# Reviewing a nanobody against sporulation protein YabP

The target was YabP, a sporulation protein from Coprobacillaceae. The site lay mainly along two of its strands, where hydrophobic side chains sat among polar and acidic ones.

Target sequence: MENSIHFEQTPFHHIYLKDRKTLELTGVKNIESFDSLEFLIETTLGYLNIKGSNLSLIRLDQEKCEVSIKGQIDSLNYLAQKKETKNKESMFDKLLK

Starting nanobody (VHH) sequence: QVQLVESGGGLVRTGGSLRLSCAASGSGLTPFYPKWYRQAPGLQREWIATIFSNGQPFYASSVEGRFTGSRENEETVYLYLNNLEPEDTAVYYCEVRDSRTRENYWGQGTQVTVSS

Computed backbone of the complex, before any changes:
Amino acid sequence: MENSIHFEQTPFHHIYLKDRKTLELTGVKNIESFDSLEFLIETTLGYLNIKGSNLSLIRLDQEKCEVSIKGQIDSLNYLAQKKETKNKESMFDKLLK
Amino acid sequence: QVQLVESGGGLVRTGGSLRLSCAASGSGLTPFYPKWYRQAPGLQREWIATIFSNGQPFYASSVEGRFTGSRENEETVYLYLNNLEPEDTAVYYCEVRDSRTRENYWGQGTQVTVSS
């Protein structure tokens, strides 16, 4: 339900990664799952998988759609999300796990 | 199917406190990720808190320091409302997301009324 213009609400998705230890995200719609090794985040531009170690969620502001994550960041991957086929998409299944 | 029940609302005076609860039942709903929202009549829903499955809470700035969330178990969370003001008058809702279907579910809400 995001068709209105809001002066304060910007849907832009930005990533700021400092020293591979602090990750700040905008345009975050939801955190689907997370633990100390992995985050799966729904963004306005698709799902983002973040992998690392000692990861923790340190700030969440759902009004501004912002998230801050701390830890050792190893990779960030945007995932393809068209999975209405036969669920034999082993590559996509592995990425979404 | 997921069924959510919010409870604990009521009428309190300014400066009073309430404990809201959100209880979910339904197979296949794990992890349980309740978000708390509130809505005054005629206004948009406002996010106020999220309590993750590990018990870690996050709050909107408008309630930070006054509201405290906690997880009782995988199906029940509490939201403690302290130092209430008339501006906190609203229907309070919890929302959960089924991680398998990525669909959101809402309860019917519980009314909080703060009198001056």

All structures and outcomes described here were computed, and none was measured in an experiment. Residues are numbered sequentially along each chain, without an antibody numbering scheme, and every mutation was in the binder.

At the start, binder F52 and F58 in CDR2 together covered target I31, F34 and L57 through L60. Binder K35 hydrogen-bonded to target N30, and binder R97 formed salt bridges with target E32 and E42.

## Round 1: N54D

Binding was evaluated for N54D, which was predicted to hurt it badly. In CDR2, N54 had only grazed target F34, and the variant could not be placed reliably. A charge beside that hydrophobic ring may have been unfavorable. The starting design was kept.

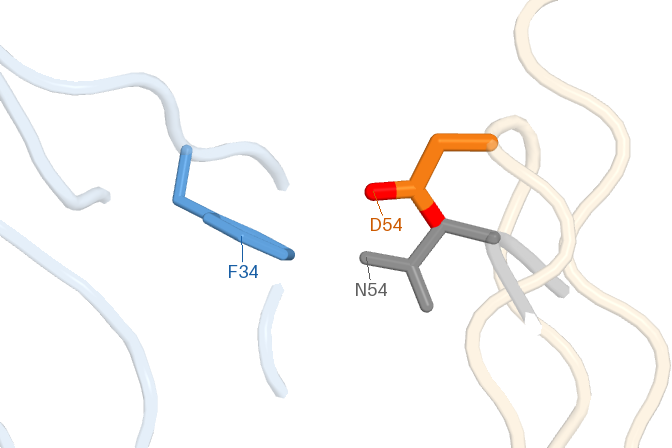
N54D beside target F34, with the old side chain gray, the new one orange and the target's residues blue. These views use one predicted model apiece and draw its polar contacts as dashes; the text follows the consensus of the predictions, so the two can differ.

## Round 2: P31I

The verdict on P31I was a predicted loss. This CDR1 proline had no stable contact with the target, and the variant's position was uncertain, so contacts did not explain the result. The mutation was dropped.

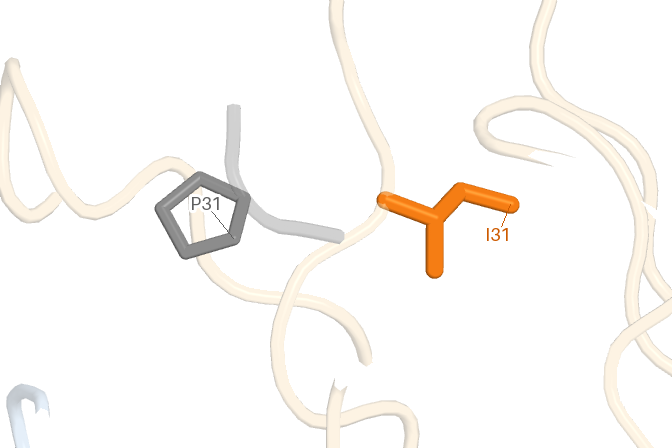
P31I laid onto the earlier pose, with no target residue near enough to draw.

## Round 3: Y33Q+P34Q+S99R

The Y33Q+P34Q+S99R change greatly helped predicted binding. In CDR1, Y33 had merely brushed target I31, E32 and S33, whereas Q33 hydrogen-bonded to target N30 and the backbone of I31. Binder position 34 made no lasting contact before or after, and R99 in CDR3 gained a light touch on target S33.

The pose shifted, bringing binder F32 against target E32, S33 and F34, while binder R97 lost target E42 and binder R102 left target Y47. Glutamine's amide plausibly suited the strand's exposed backbone, but no mutation could be credited alone. All three were carried forward in the best design so far.

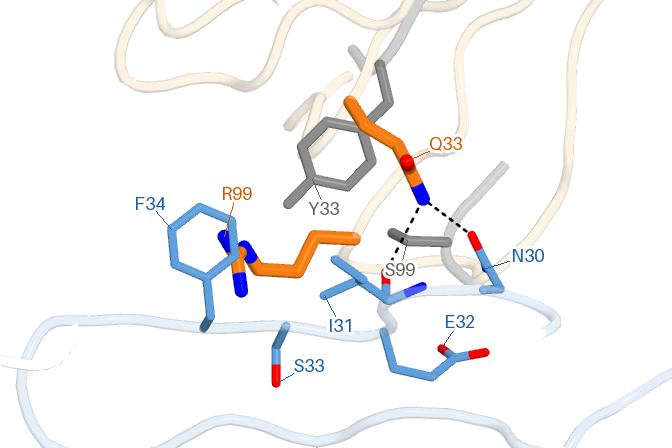
Y33Q and S99R with target N30 through F34.

## Round 4: N54D

On this new background, N54D was predicted to leave the binder holding the target less tightly. Its faint contact with target F34 disappeared, as did the hydrogen bond from binder Q56 to the backbone of target L57. Aspartate may have disturbed how CDR2 sat, and N54 stayed.

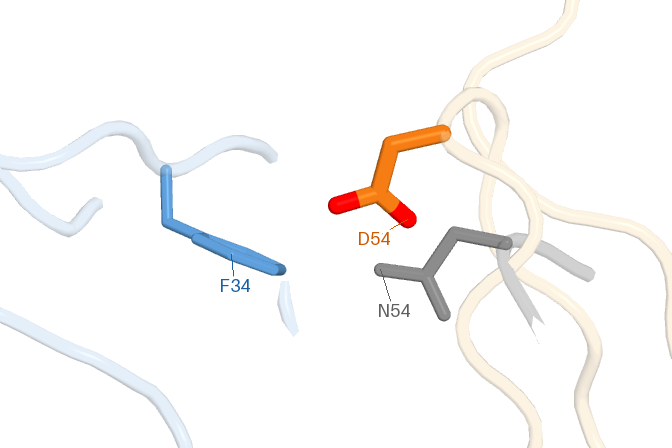
N54D near target F34.

## Round 5: T50A

With T50A, computed affinity fell below that of the best design so far. In CDR2, T50 had lightly touched target L60 and Q62, while alanine reached only L60. Binder Q33 also lost its hydrogen bonds, suggesting that threonine supported the neighboring loop. T50 was retained.

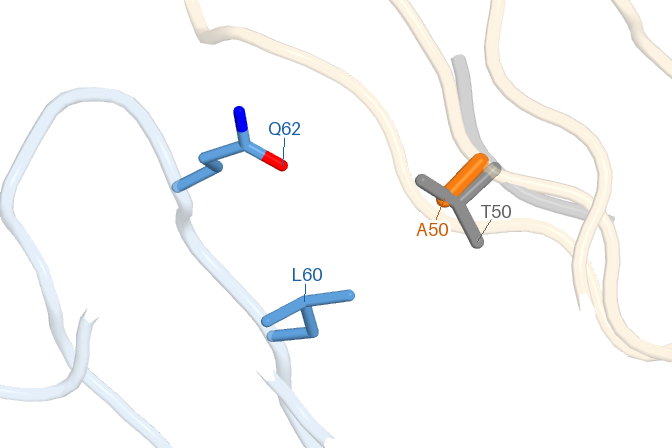
T50A with target L60 and Q62.

## Round 6: F58N

F58N severely hurt modelled binding and was discarded. The CDR2 ring had lain along target L57, I58, R59 and L60, and no dependable pose emerged without it. A small polar amide probably could not replace that broad packing surface.

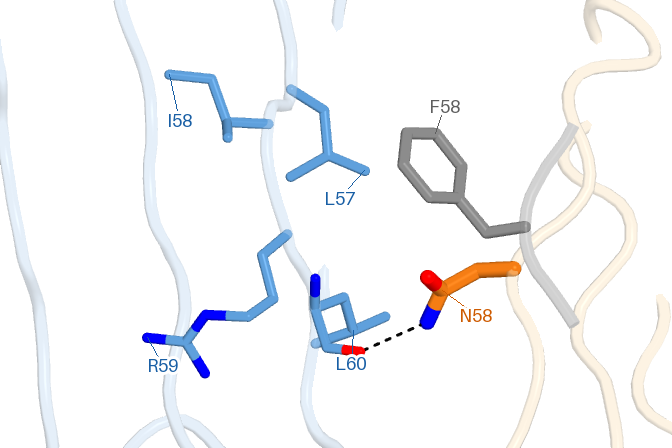
F58N with target L57 through L60.

## Round 7: F32R+Q56T+R97Q

For F32R+Q56T+R97Q, the verdict was a large predicted loss. In CDR1, R32 hydrogen-bonded to the backbone of target E32 and still rested on S33, but no longer on F34. Binder T56 lost the bond to the backbone of target L57, and Q97 in CDR3 only skimmed target N30 and E32, without a salt bridge. Any of these losses could have mattered, and the set was rejected.

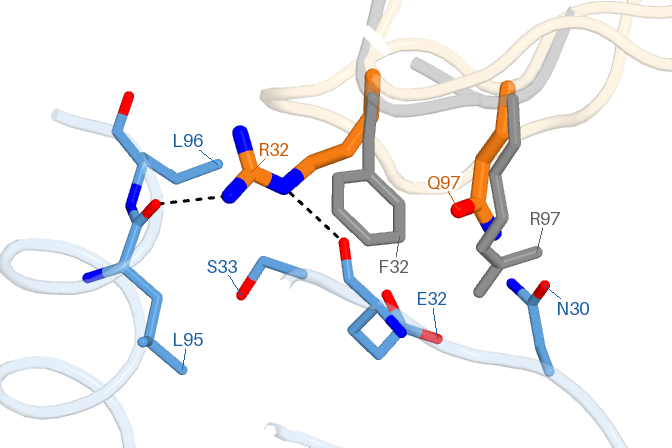
F32R and R97Q near target N30, E32 and S33, with the old binder laid onto the new pose.

## Round 8: F32W+F52Q+N54T

The F32W+F52Q+N54T change sharply weakened predicted binding and was not kept. Binder F32 had covered target E32 through F34, binder F52 had met target I31, F34, L57 and L60, and binder N54 had been peripheral. The variant had no trustworthy placement. Putting a polar residue in the hydrophobic patch was a plausible cause, though it was not isolated.

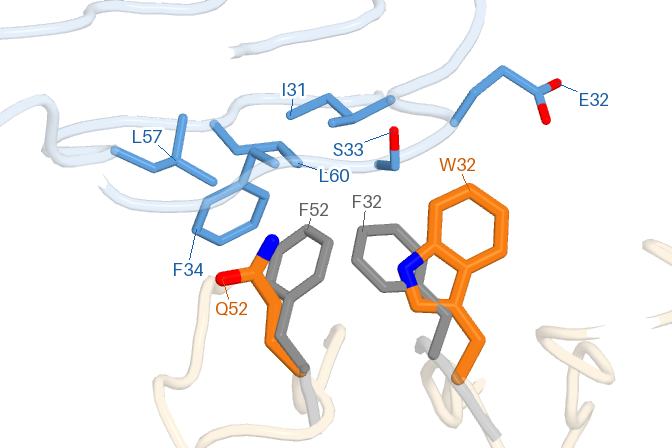
F32W and F52Q laid onto the earlier pose, with target I31 through F34, L57 and L60.

## Round 9: F32Y

F32Y was expected to leave the nanobody less tightly bound. Tyrosine kept its packing against target E32 and hydrogen-bonded to that backbone, but gave up target S33 and F34. Binder R102 gained a salt bridge with target D93. The added polar contacts apparently did not repay the lost packing, so binder F32 stayed.

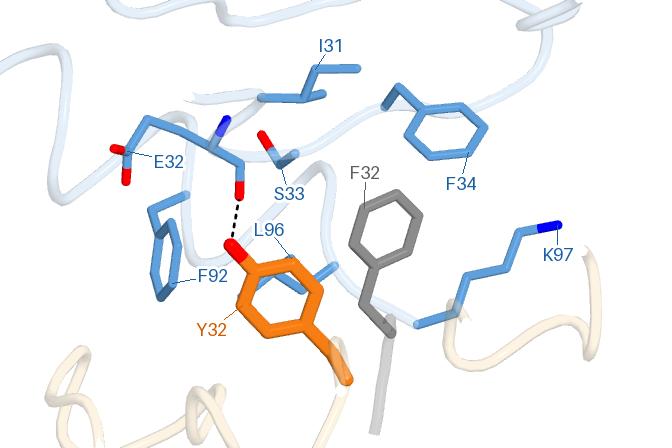
F32Y with target I31 through F34, F92, L96 and K97.

## Round 10: Q33W+F52I+R99L

With Q33W+F52I+R99L, predicted affinity dropped far below that of the best design so far. The mutations removed the amide bonding to target N30 and I31, the ring in the hydrophobic patch and the arginine near target S33. No reliable pose remained to help separate their effects, and none was adopted.

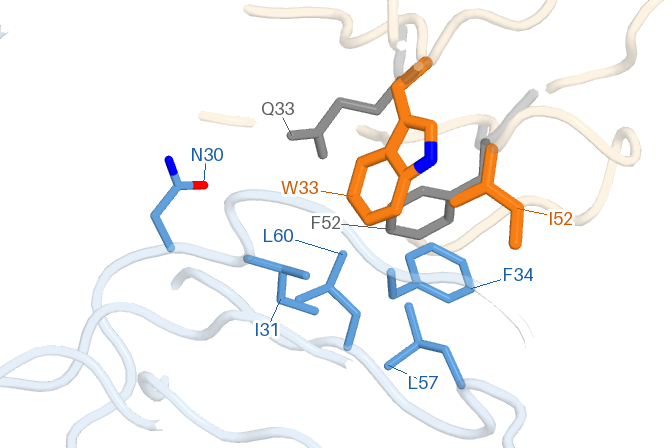
F52I and Q33W with target N30, I31, F34, L57 and L60.

## Round 11: Q33M+T50V+Y59D

Binding was computed for Q33M+T50V+Y59D, which hurt it greatly. Binder M33 only brushed target N30 and I31, its side chain lacking glutamine's hydrogen-bonding amide. In CDR2, V50 lost the light touch on target Q62, and D59 newly grazed target L60. The missing hydrogen bonds likely contributed, and the combination was set aside.

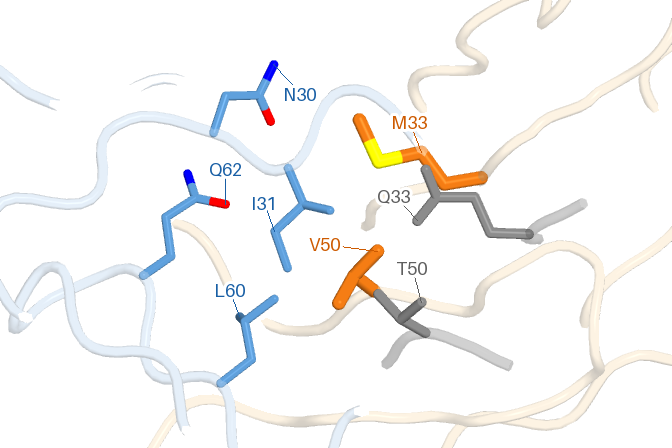
Q33M and T50V with target N30, I31, L60 and Q62.

## Round 12: K35N

The verdict on K35N was a heavy predicted loss. This CDR1 lysine had hydrogen-bonded to target Q62, and the variant could not be positioned with confidence. Asparagine may have been too short to reach, or the positive charge may have mattered. K35 remained.

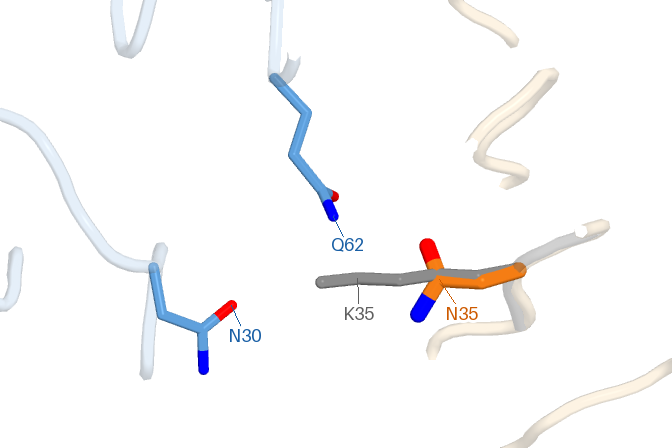
K35N laid onto the earlier pose, with target N30 and Q62.

## Round 13: K35Y+F52Y+F58W

The K35Y+F52Y+F58W change badly hurt modelled binding and was dropped. It replaced the lysine bonding to target Q62 and enlarged both CDR2 rings beside target L57 and L60, leaving the pose unresolved. Crowding was possible, but losing the lysine might have been enough.

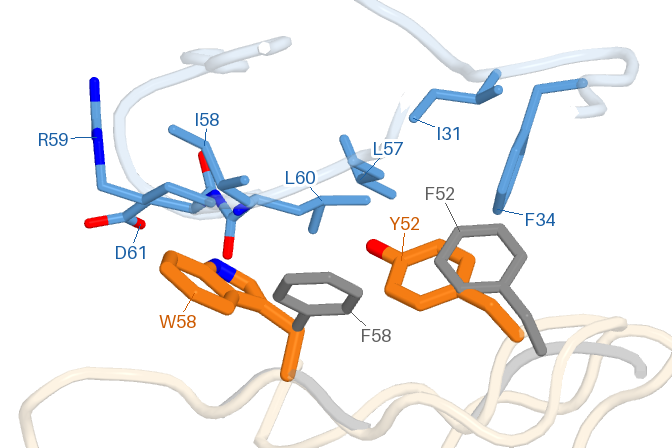
F58W and F52Y laid onto the earlier pose, with target I31, F34 and L57 through D61.

## Round 14: Q33M+F58V+R97H

Q33M+F58V+R97H was predicted to leave the binder attached much less tightly. It took away the side chains that bonded to target N30 and I31, spanned target L57 through L60 and paired with target E32. With no credible pose, the cost could not be apportioned, and the set was discarded.

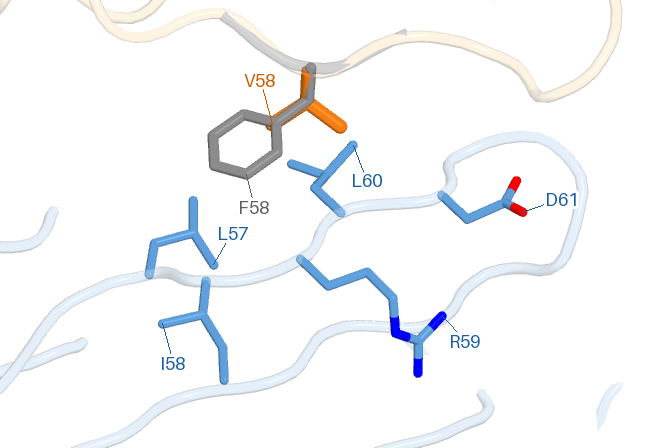
F58V laid onto the earlier pose, with target L57 through D61.

## Round 15: F32D+T50S+F58W

With F32D+T50S+F58W, computed affinity was greatly diminished, and the best design so far stood. The phenylalanines had each rested on a target strand, with binder T50 near target L60 and Q62. The new placement was uncertain. Aspartate might have repelled target E32, although the other mutations could also have contributed.

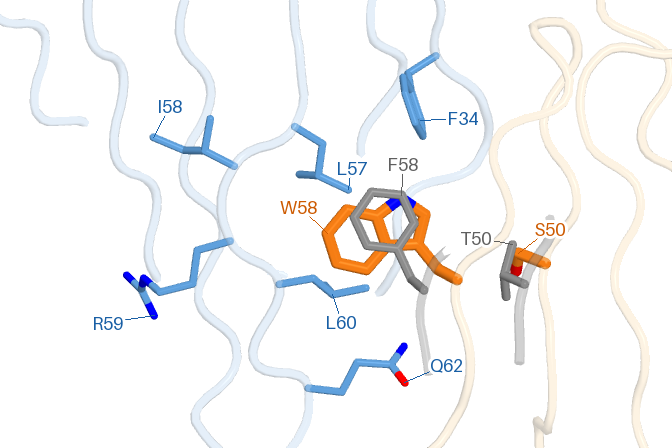
F58W and T50S with target F34, L57 through L60 and Q62.

## Round 16: Y59L+R97K+R102S

Y59L+R97K+R102S hurt predicted binding by a wide margin. Binder position 59 still made no stable contact. In CDR3, K97 lost the salt bridge to target E32, and S102 lost arginine's packing against target F92, in a helix.

The binder shifted, and its N54 gained a bond to the backbone of target F34. However, binder F32 left target S33 and F34, and framework Y37 lost its bond to target Q62. Charge alone seemed insufficient to hold the salt bridge in this combination, which was rejected.

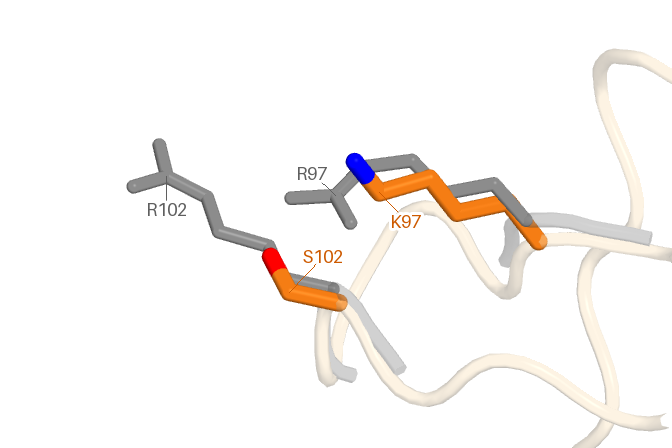
R97K and R102S, with the old binder laid onto the new pose and no target residue close enough to show.

## Round 17: F52G

The verdict on F52G was a large predicted loss. Glycine removed the side chain nestled among target I31, F34, L57 and L60, and no convincing pose was found. An unfilled patch, perhaps with a looser CDR2, was the likely reason. F52 was kept.

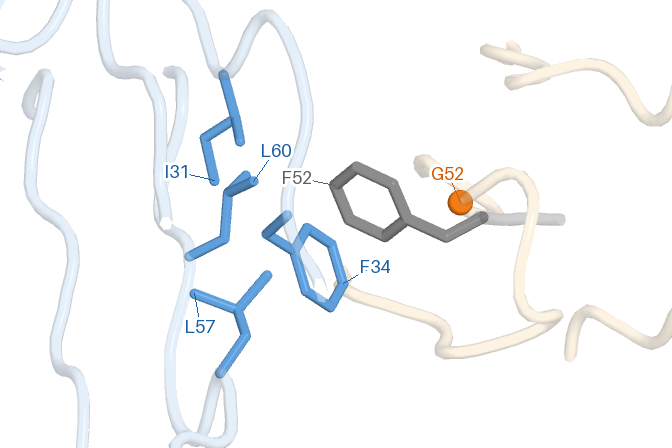
F52G laid onto the earlier pose, with target I31, F34, L57 and L60.

## Round 18: T30D

The T30D change helped predicted binding and was carried forward. Neither residue at this CDR1 position touched the target consistently, but binder R102 gained a salt bridge with target E32. The benefit may therefore have been indirect, by a route the contacts did not reveal.

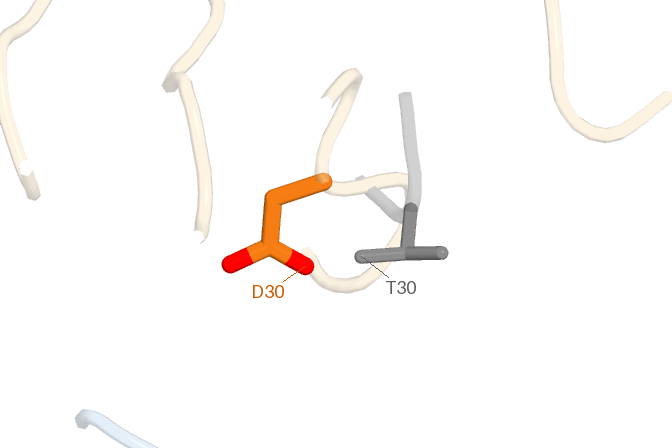
T30D, with the old binder laid onto the new pose and no target residue within drawing range.

## The design with T30D+Y33Q+P34Q+S99R

The best design overall carried T30D+Y33Q+P34Q+S99R. It was predicted to bind far better than the start, with a confidently modelled interface.

Final sequence: QVQLVESGGGLVRTGGSLRLSCAASGSGLDPFQQKWYRQAPGLQREWIATIFSNGQPFYASSVEGRFTGSRENEETVYLYLNNLEPEDTAVYYCEVRDRRTRENYWGQGTQVTVSS

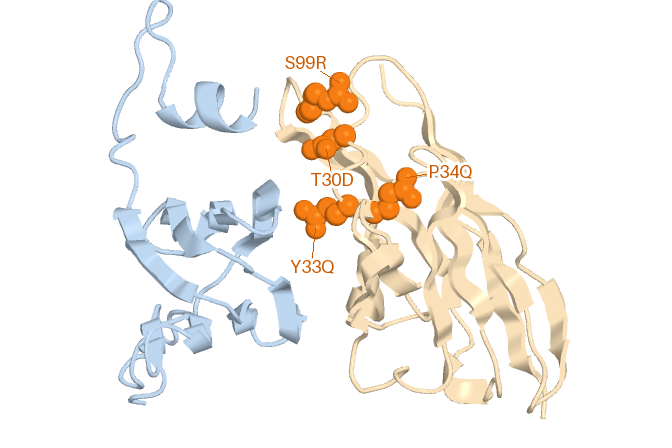
The final complex, with the target pale blue, the binder pale orange and side chains that differ from the start as orange spheres.

## What the predictions favored

The predictions favored phenylalanine at binder positions 32, 52 and 58, covering target I31 through F34 and L57 through L60. Around that core, they favored hydrogen-bonding side chains: binder Q33 for target N30 and I31, the long K35 for target N30 and Q62, and Q56 for the backbone of target L57. Binder R97 and R102 supplied positive charge for target E32. The evidence for binder Q33, Q56 and these arginines came only from combined mutations. Framework Y37 and W47 also met target Q62, but were never varied.

Away from the main contacts, the predictions favored binder D30 and keeping P31, T50 and N54. They argued against stripping either CDR2 phenylalanine of its ring, adding a hydroxyl to binder F32, replacing binder K35 with a short neutral residue or placing aspartate at binder position 54.